# Reading changes to a minibinder against a YigZ family protein

The target is a YigZ family protein from Cardiobacteriales, or possibly one domain of it.

Target sequence: MNNESNLYRIKDTHEYTYTSKGSKFIAYAKPVISVAAAEEYVASLRQQHFKARHHCYAYRIGKYYRANDDGEPSGTAGLPIYNQILSFALSEIVVVVVRYFGGTLLGVPGLIKAYKEASHGALYDASREVIVPMSILNVQVDYPSVNALMRIIKQRKLTIVAQKMAMQCVYQLQCPGADLNAIKQEMMTVPSLIFLANN

Its site comprises strand residue Y65, loop residues P73–T76 and G107, and helical stretches around L79–L86 and V108–K116. The binder is an 88-residue helical minibinder.

Starting binder: DDDEDKEIEKEFVRLAKKFKKAQDILHELKKNGEKMSEEFKKENKELLKEAKEFYKKLKKNPDNEDAADILLVRMYLLITMENDFKKQ

Predicted starting complex, target first:
Amino acid sequence: MNNESNLYRIKDTHEYTYTSKGSKFIAYAKPVISVAAAEEYVASLRQQHFKARHHCYAYRIGKYYRANDDGEPSGTAGLPIYNQILSFALSEIVVVVVRYFGGTLLGVPGLIKAYKEASHGALYDASREVIVPMSILNVQVDYPSVNALMRIIKQRKLTIVAQKMAMQCVYQLQCPGADLNAIKQEMMTVPSLIFLANN
Amino acid sequence: DDDEDKEIEKEFVRLAKKFKKAQDILHELKKNGEKMSEEFKKENKELLKEAKEFYKKLKKNPDNEDAADILLVRMYLLITMENDFKKQ
Repeated sequence: MNNESNLYRIKDTHEYTYTSKGSKFIAYAKPVISVAAAEEYVASLRQQHFKARHHCYAYRIGKYYRANDDGEPSGTAGLPIYNQILSFALSEIVVVVVRYFGGTLLGVPGLIKAYKEASHGALYDASREVIVPMSILNVQVDYPSVNALMRIIKQRKLTIVAQKMAMQCVYQLQCPGADLNAIKQEMMTVPSLIFLANN
Repeated sequence: DDDEDKEIEKEFVRLAKKFKKAQDILHELKKNGEKMSEEFKKENKELLKEAKEFYKKLKKNPDNEDAADILLVRMYLLITMENDFKKQ
């Protein structure tokens, strides 16, 4: 897999229902920025669909992921959902598939297909946007050099996450990871500027 | 045939349990700052070998293609977790 490939997030919540042999599989895809938000959403759907037999889910949020089968045979629900998230190159997302049993057993192949198709239906036409990977850059400058640093920050539209104005001026900046080397090179032109270690 | 299908489903679930156990162990080792034992590394190599052989069996029947894809994802996740662990 190309490490330079873009990841995407969906813009809105999507819902799709797949039916197989009388069982109903209701997929909900929601953009989330944290594991806590993903788990809160799963919990809300468990409450909303308290009579449903299964509330299977997967999420991918940066480096964090989970695939949960919620009582289905291992590997038949959570991973099919997760695989659809991967196939659309998505992150910052949770997909929950709620199942109402319809009286006929589907078997392992049928379950895998159902969770795949339900998830696909919730994702395939979702509006999405590129996730820009961000890095933290910590820098220190003397007061006379603050304006030169601020010019670069403004030109590159960097976010100041934190700052400390003491004997020296310390800035914690958020910048696109793809631009980090170029930003560092430009910042080397700022008098007195020192790059500080992250953490 | 029904007997063949039952054996395939049984093997799918059996391997799934082994992959989940291996992933749980890696998670606990990372959480505790511990290293993988040589026995655990050997067990994971044998699990991947079993999974590769089962993958070939699944691919013989187009009806099992989705199950084969899930098995690939399991192998990928374990390999990736081991690689990320070694870089720690």

Nothing is measured in a lab: structures and outcomes alike are computed. Each mutant is built on the running best and compared with it. Changed residues are the binder's; the residues they touch are the target's.

## 1. E9D+H27K

Problem: In helix 1, E9 hydrogen-bonds to target V108's backbone and touches V108 and P109. H27 has no lasting contact. How does E9D+H27K look for binding?

Solution: Promising: predicted binding improves, and both changes carry forward. The shorter D9 keeps its bond and contact with V108 but leaves P109, while K27 stays free. Binder R74 loses its hydrogen bond to S74. These contacts do not explain the gain.

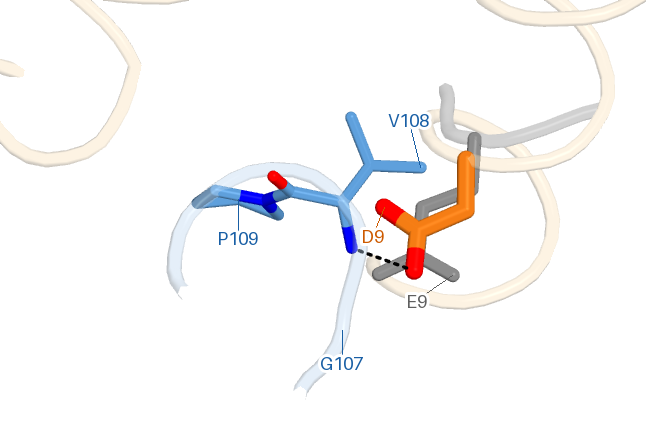
E9D beside target G107, V108 and P109, with the old side chain gray, the new one orange and target residues blue. The close-ups each come from a single predicted structure, whose polar contacts are dashed; the description keeps to bonds found in a majority of the models.

## 2. Q23L+R74K

Problem: Q23 (helix 1) hydrogen-bonds to target Y65, and R74 (helix 3) rests against L79. Is Q23L+R74K worth ordering?

Solution: Predicted binding drops sharply. K74 still meets L79, but L23 and binder L77 both lose Y65. Leucine's side chain cannot hydrogen-bond, which may loosen this end of the interface.

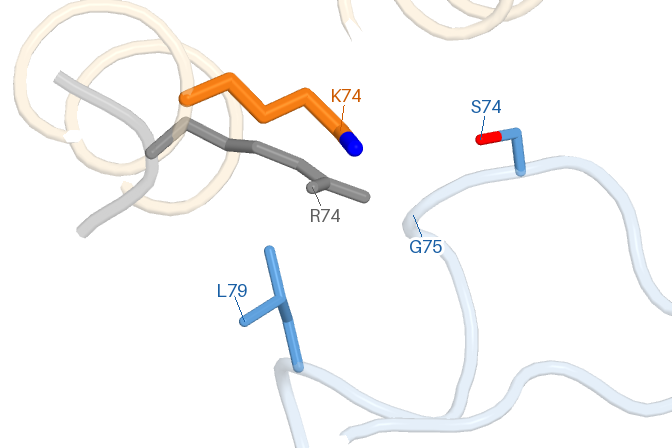
R74K near target S74, G75 and L79.

## 3. V13R+K17R+Q23N

Problem: In helix 1, V13 grazes target P73, S74 and V108, K17 grazes S74, and Q23 bonds to Y65. Does V13R+K17R+Q23N gain or lose affinity?

Solution: It loses predicted affinity. R13 meets P73, binder I70 reaches I112 and R74 bonds to S74, but R17 and N23 hold nothing steadily. Asparagine may be too short for Y65.

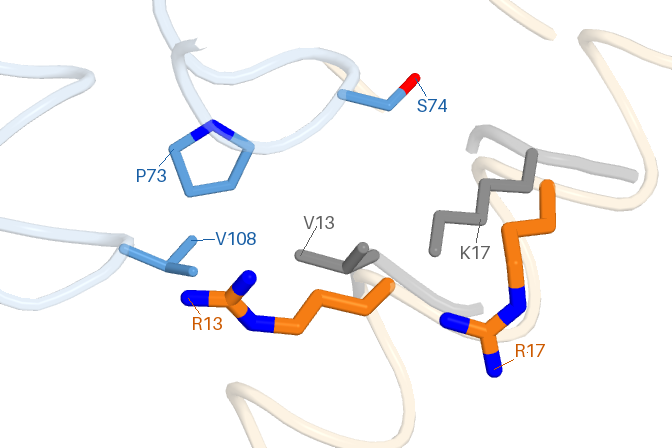
V13R+K17R near target P73, S74 and V108.

## 4. F12V+A16G+Q23W

Problem: Along helix 1, F12 lies against target G75, V108 and I112, A16 touches S74, and Q23 bonds to Y65. How does F12V+A16G+Q23W look?

Solution: Very poor: predicted binding collapses, with no reliable placement of the binder. Valine may underfill the ring's space, and tryptophan may not replace the amide; the effects cannot be separated.

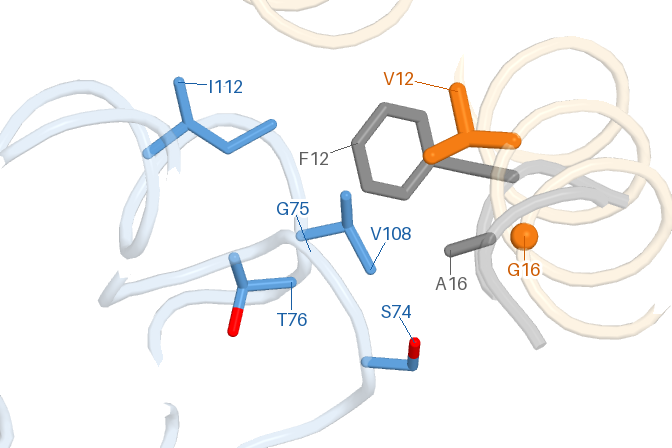
F12V+A16G near target S74, G75, V108 and I112.

## 5. D9W+I70K+V73D

Problem: D9 bonds to target V108. In helix 3, I70 contacts L79 and P80, while V73 brushes L79 and N83. Would D9W+I70K+V73D bind better or worse?

Solution: Far worse in prediction, and the binder's position becomes uncertain. Putting charges against a nonpolar patch is probably costly, though bulky W9 may contribute.

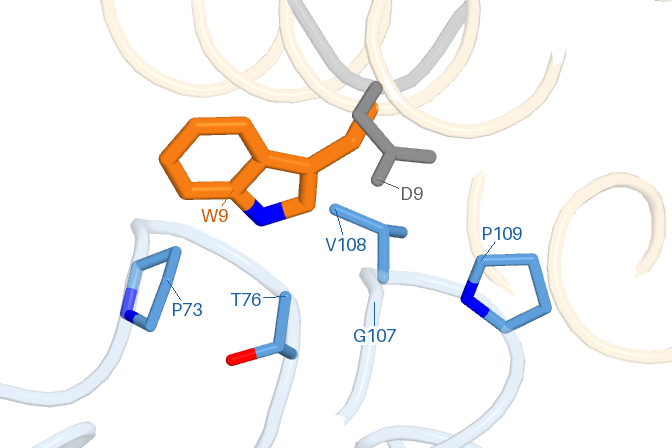
D9W, overlaid on the earlier design's pose, near target G107, V108 and P109.

## 6. D9E+Y76K+D84E

Problem: D9 holds target V108, whereas Y76 and D84 (helix 3) have no stable contacts. Is affinity gained or lost with D9E+Y76K+D84E?

Solution: Predicted affinity falls. E9 keeps the backbone bond and regains P109, while K76 and E84 remain unengaged. The contacts leave the loss unexplained.

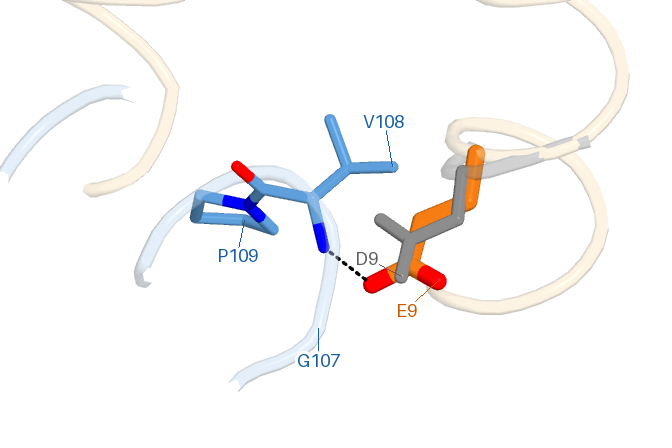
D9E beside target G107, V108 and P109.

## 7. D9L+N64I+V73L

Problem: D9 bonds to target V108, loop residue N64 skims P109, and V73 skims L79 and N83. How does D9L+N64I+V73L look for binding?

Solution: Unremarkable: predicted binding is about level, so the running best stays. L9 touches V108 and P109 without the bond, I64 meets P109, and L73 settles against L79 and N83. New packing may offset the lost bond and binder F12 and A16 slipping off G75 and S74.

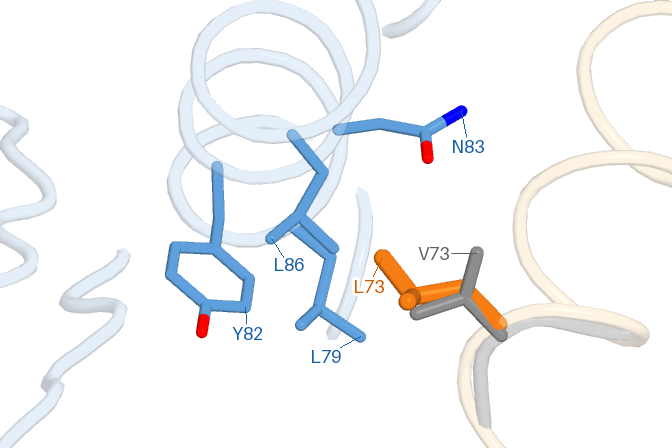
V73L near target L79, Y82, N83 and L86.

## 8. A16Y+A67I+R74M

Problem: A16 touches target S74. In helix 3, A67 just reaches I112 and R74 leans on L79. Should A16Y+A67I+R74M be ordered over the running best?

Solution: Predicted binding is about the same, so it is not kept. Y16 covers S74, G75 and L79, I67 meets P109 and I112, and M74 retains L79. More contact need not help, and position 74 apparently can do without its charge here.

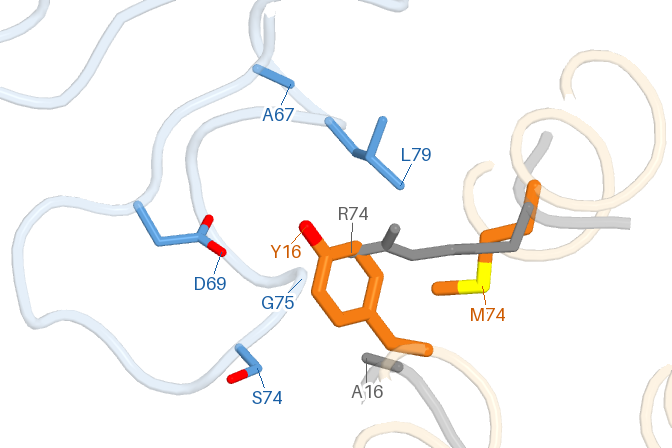
A16Y+R74M near target S74, G75 and L79.

## 9. A22K+E43A+D69E

Problem: A22, E43 and D69, in helices 1, 2 and 3 respectively, make no steady contact. Does A22K+E43A+D69E gain or lose affinity?

Solution: It gains predicted affinity and becomes the running best. E69 hydrogen-bonds to target N83, and binder K17 now touches S74; K22 and A43 stay unengaged. Glutamate's extra reach is a plausible cause, though not tested alone.

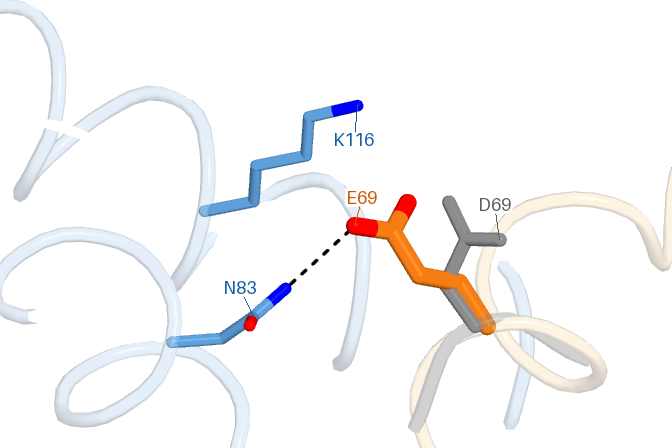
D69E near target N83 and K116.

## 10. F12M+A67L

Problem: F12 covers target G75, V108 and I112, and A67 grazes I112. How does F12M+A67L look?

Solution: Very poor: predicted binding deteriorates steeply, and no dependable pose emerges. Flexible methionine may be a weak substitute for a flat ring. Isoleucine was tolerated at 67, but leucine's different shape could still matter.

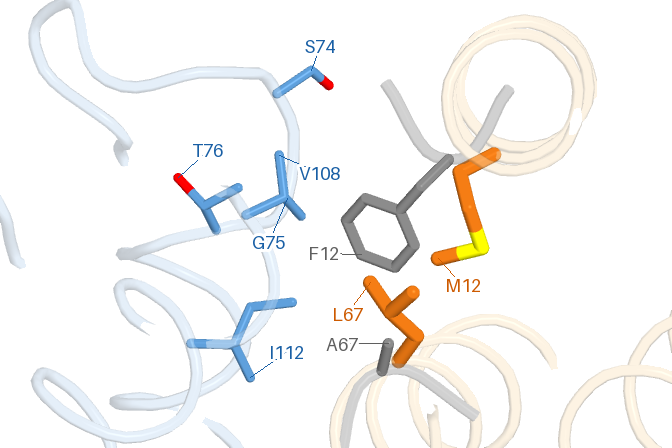
F12M+A67L near target G75, V108 and I112.

## 11. D66I+I70E

Problem: In helix 3, D66 forms a salt bridge with target K116, and I70 contacts L79 and P80. Is D66I+I70E worth ordering?

Solution: Predicted binding is far worse, with the complex's arrangement uncertain. Isoleucine cannot form the salt bridge, and glutamate would bring charge to a nonpolar surface. Either could be responsible.

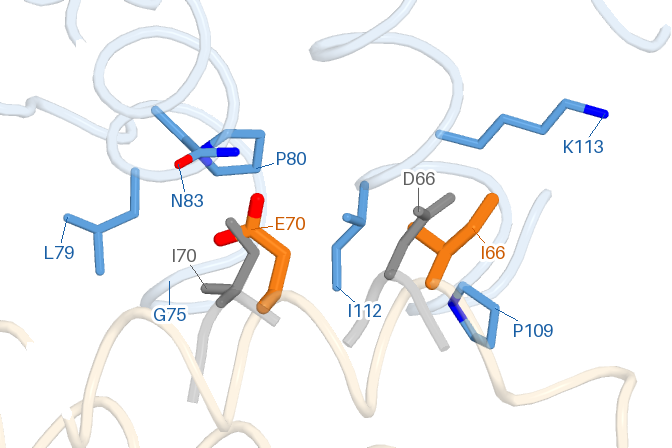
D66I+I70E near target L79, P80, I112 and K113.

## 12. A16G+V73L

Problem: A16 touches target S74, and V73 now rests on L79. Is affinity gained or lost with A16G+V73L?

Solution: Predicted affinity rises, and both changes are kept. L73 spans L79 and N83, while G16 only grazes S74. Binder I70 gains I112, and R74 bonds to S74 as K17 leaves it. Leucine's reach and glycine's small size may seat the helices better together.

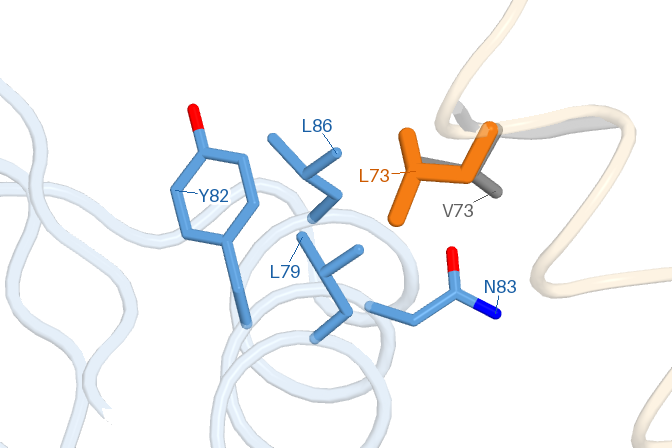
V73L beside target L79, Y82, N83 and L86.

## 13. F12A+D66E

Problem: F12 sits on target G75, V108 and I112, and D66 pairs with K116. How does F12A+D66E look for binding?

Solution: Very poor: predicted binding falls heavily. A12 has no lasting contact, and E66 lies against I112 and K113. Binder E69 takes over K116, abandoning N83. Losing the ring probably matters, as in mutants 4 and 10, though the rearranged acids may too.

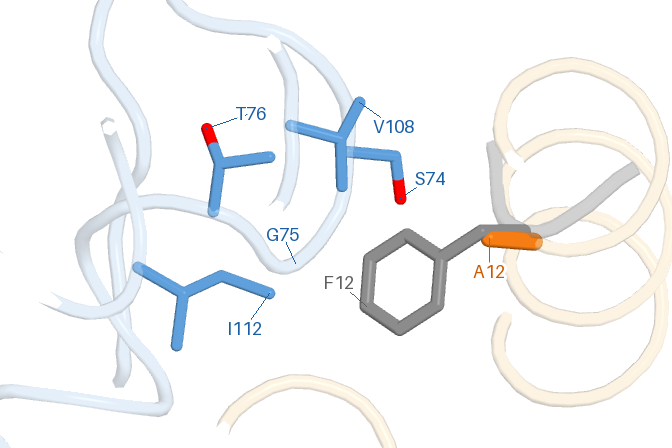
F12A near target G75, V108 and I112.

## 14. G16A+K18E+K87S

Problem: G16 skims target S74, while K18 (helix 1) and K87 (helix 3) hold no target residue. Would G16A+K18E+K87S bind better or worse?

Solution: Neither, by prediction, so the running best stands. E18 and S87 stay free. Binder A16, V13 and K17 touch S74, but R74 loses its bond there, I70 trades I112 for N83, and L73 leaves L79. These shifts may cancel.

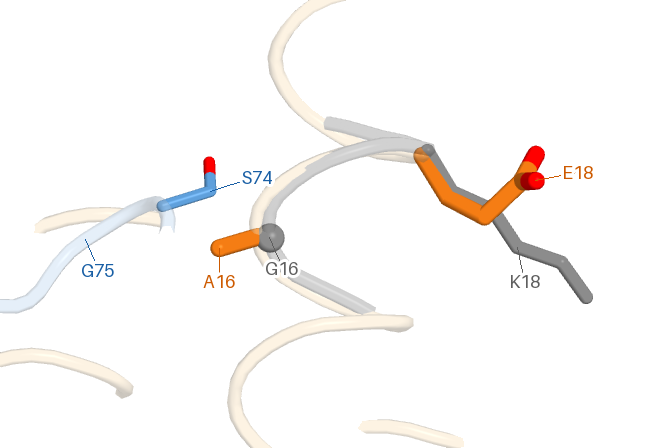
G16A+K18E near target S74 and G75.

## 15. D5Q+D9E

Problem: D5 (helix 1) has no steady contact, and D9 bonds to target V108. Does D5Q+D9E gain or lose affinity?

Solution: Neither: predicted affinity barely moves, and the mutant is not kept. Q5 brushes P109, while E9 keeps the bond and adds P109. Either acid seems workable at 9, suggesting that the other changes matter in mutants 1 and 6.

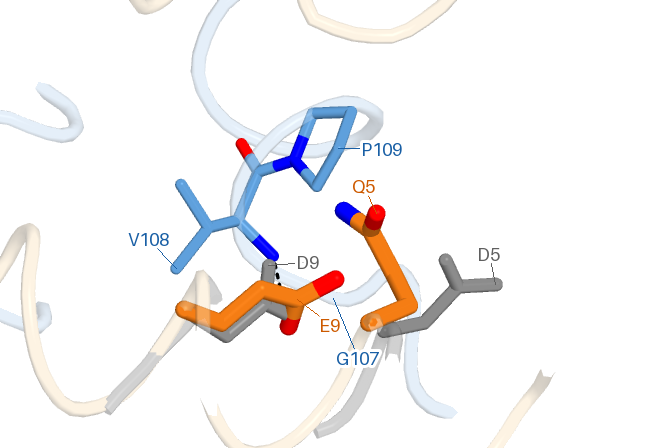
D5Q+D9E near target G107, V108 and P109.

## What the target wants

The overall best is mutant 12, carrying E9D+A16G+A22K+H27K+E43A+D69E+V73L. Its modelled interface is confident, and its predicted binding is far better than the start's.

Final binder: DDDEDKEIDKEFVRLGKKFKKKQDILKELKKNGEKMSEEFKKANKELLKEAKEFYKKLKKNPDNEDAAEILLLRMYLLITMENDFKKQ

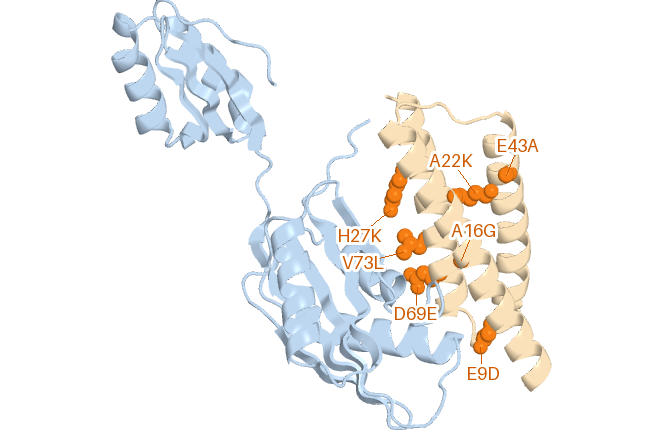
The final complex, target pale blue and binder pale orange, with side chains that differ from the start as orange spheres.

The predictions favor a nonpolar center: binder F12's aromatic ring on target G75, V108 and I112, binder I70 on L79, P80 and I112, and leucine at 73 on L79 and N83.

Around it, they favor polar side chains of suitable reach. Binder Q23 bonds to target Y65, which L77 also touches, while D66 pairs with K116 and E69 bonds to N83. Either acid at binder position 9 reaches V108's backbone. Binder R74 meets target S74 and L79, though methionine appears tolerable, and position 16 accepts several sizes.

Avoid replacing binder F12, Q23 or D66, or putting charge at 70. Every such mutant has weaker predicted binding, although each carries other changes too.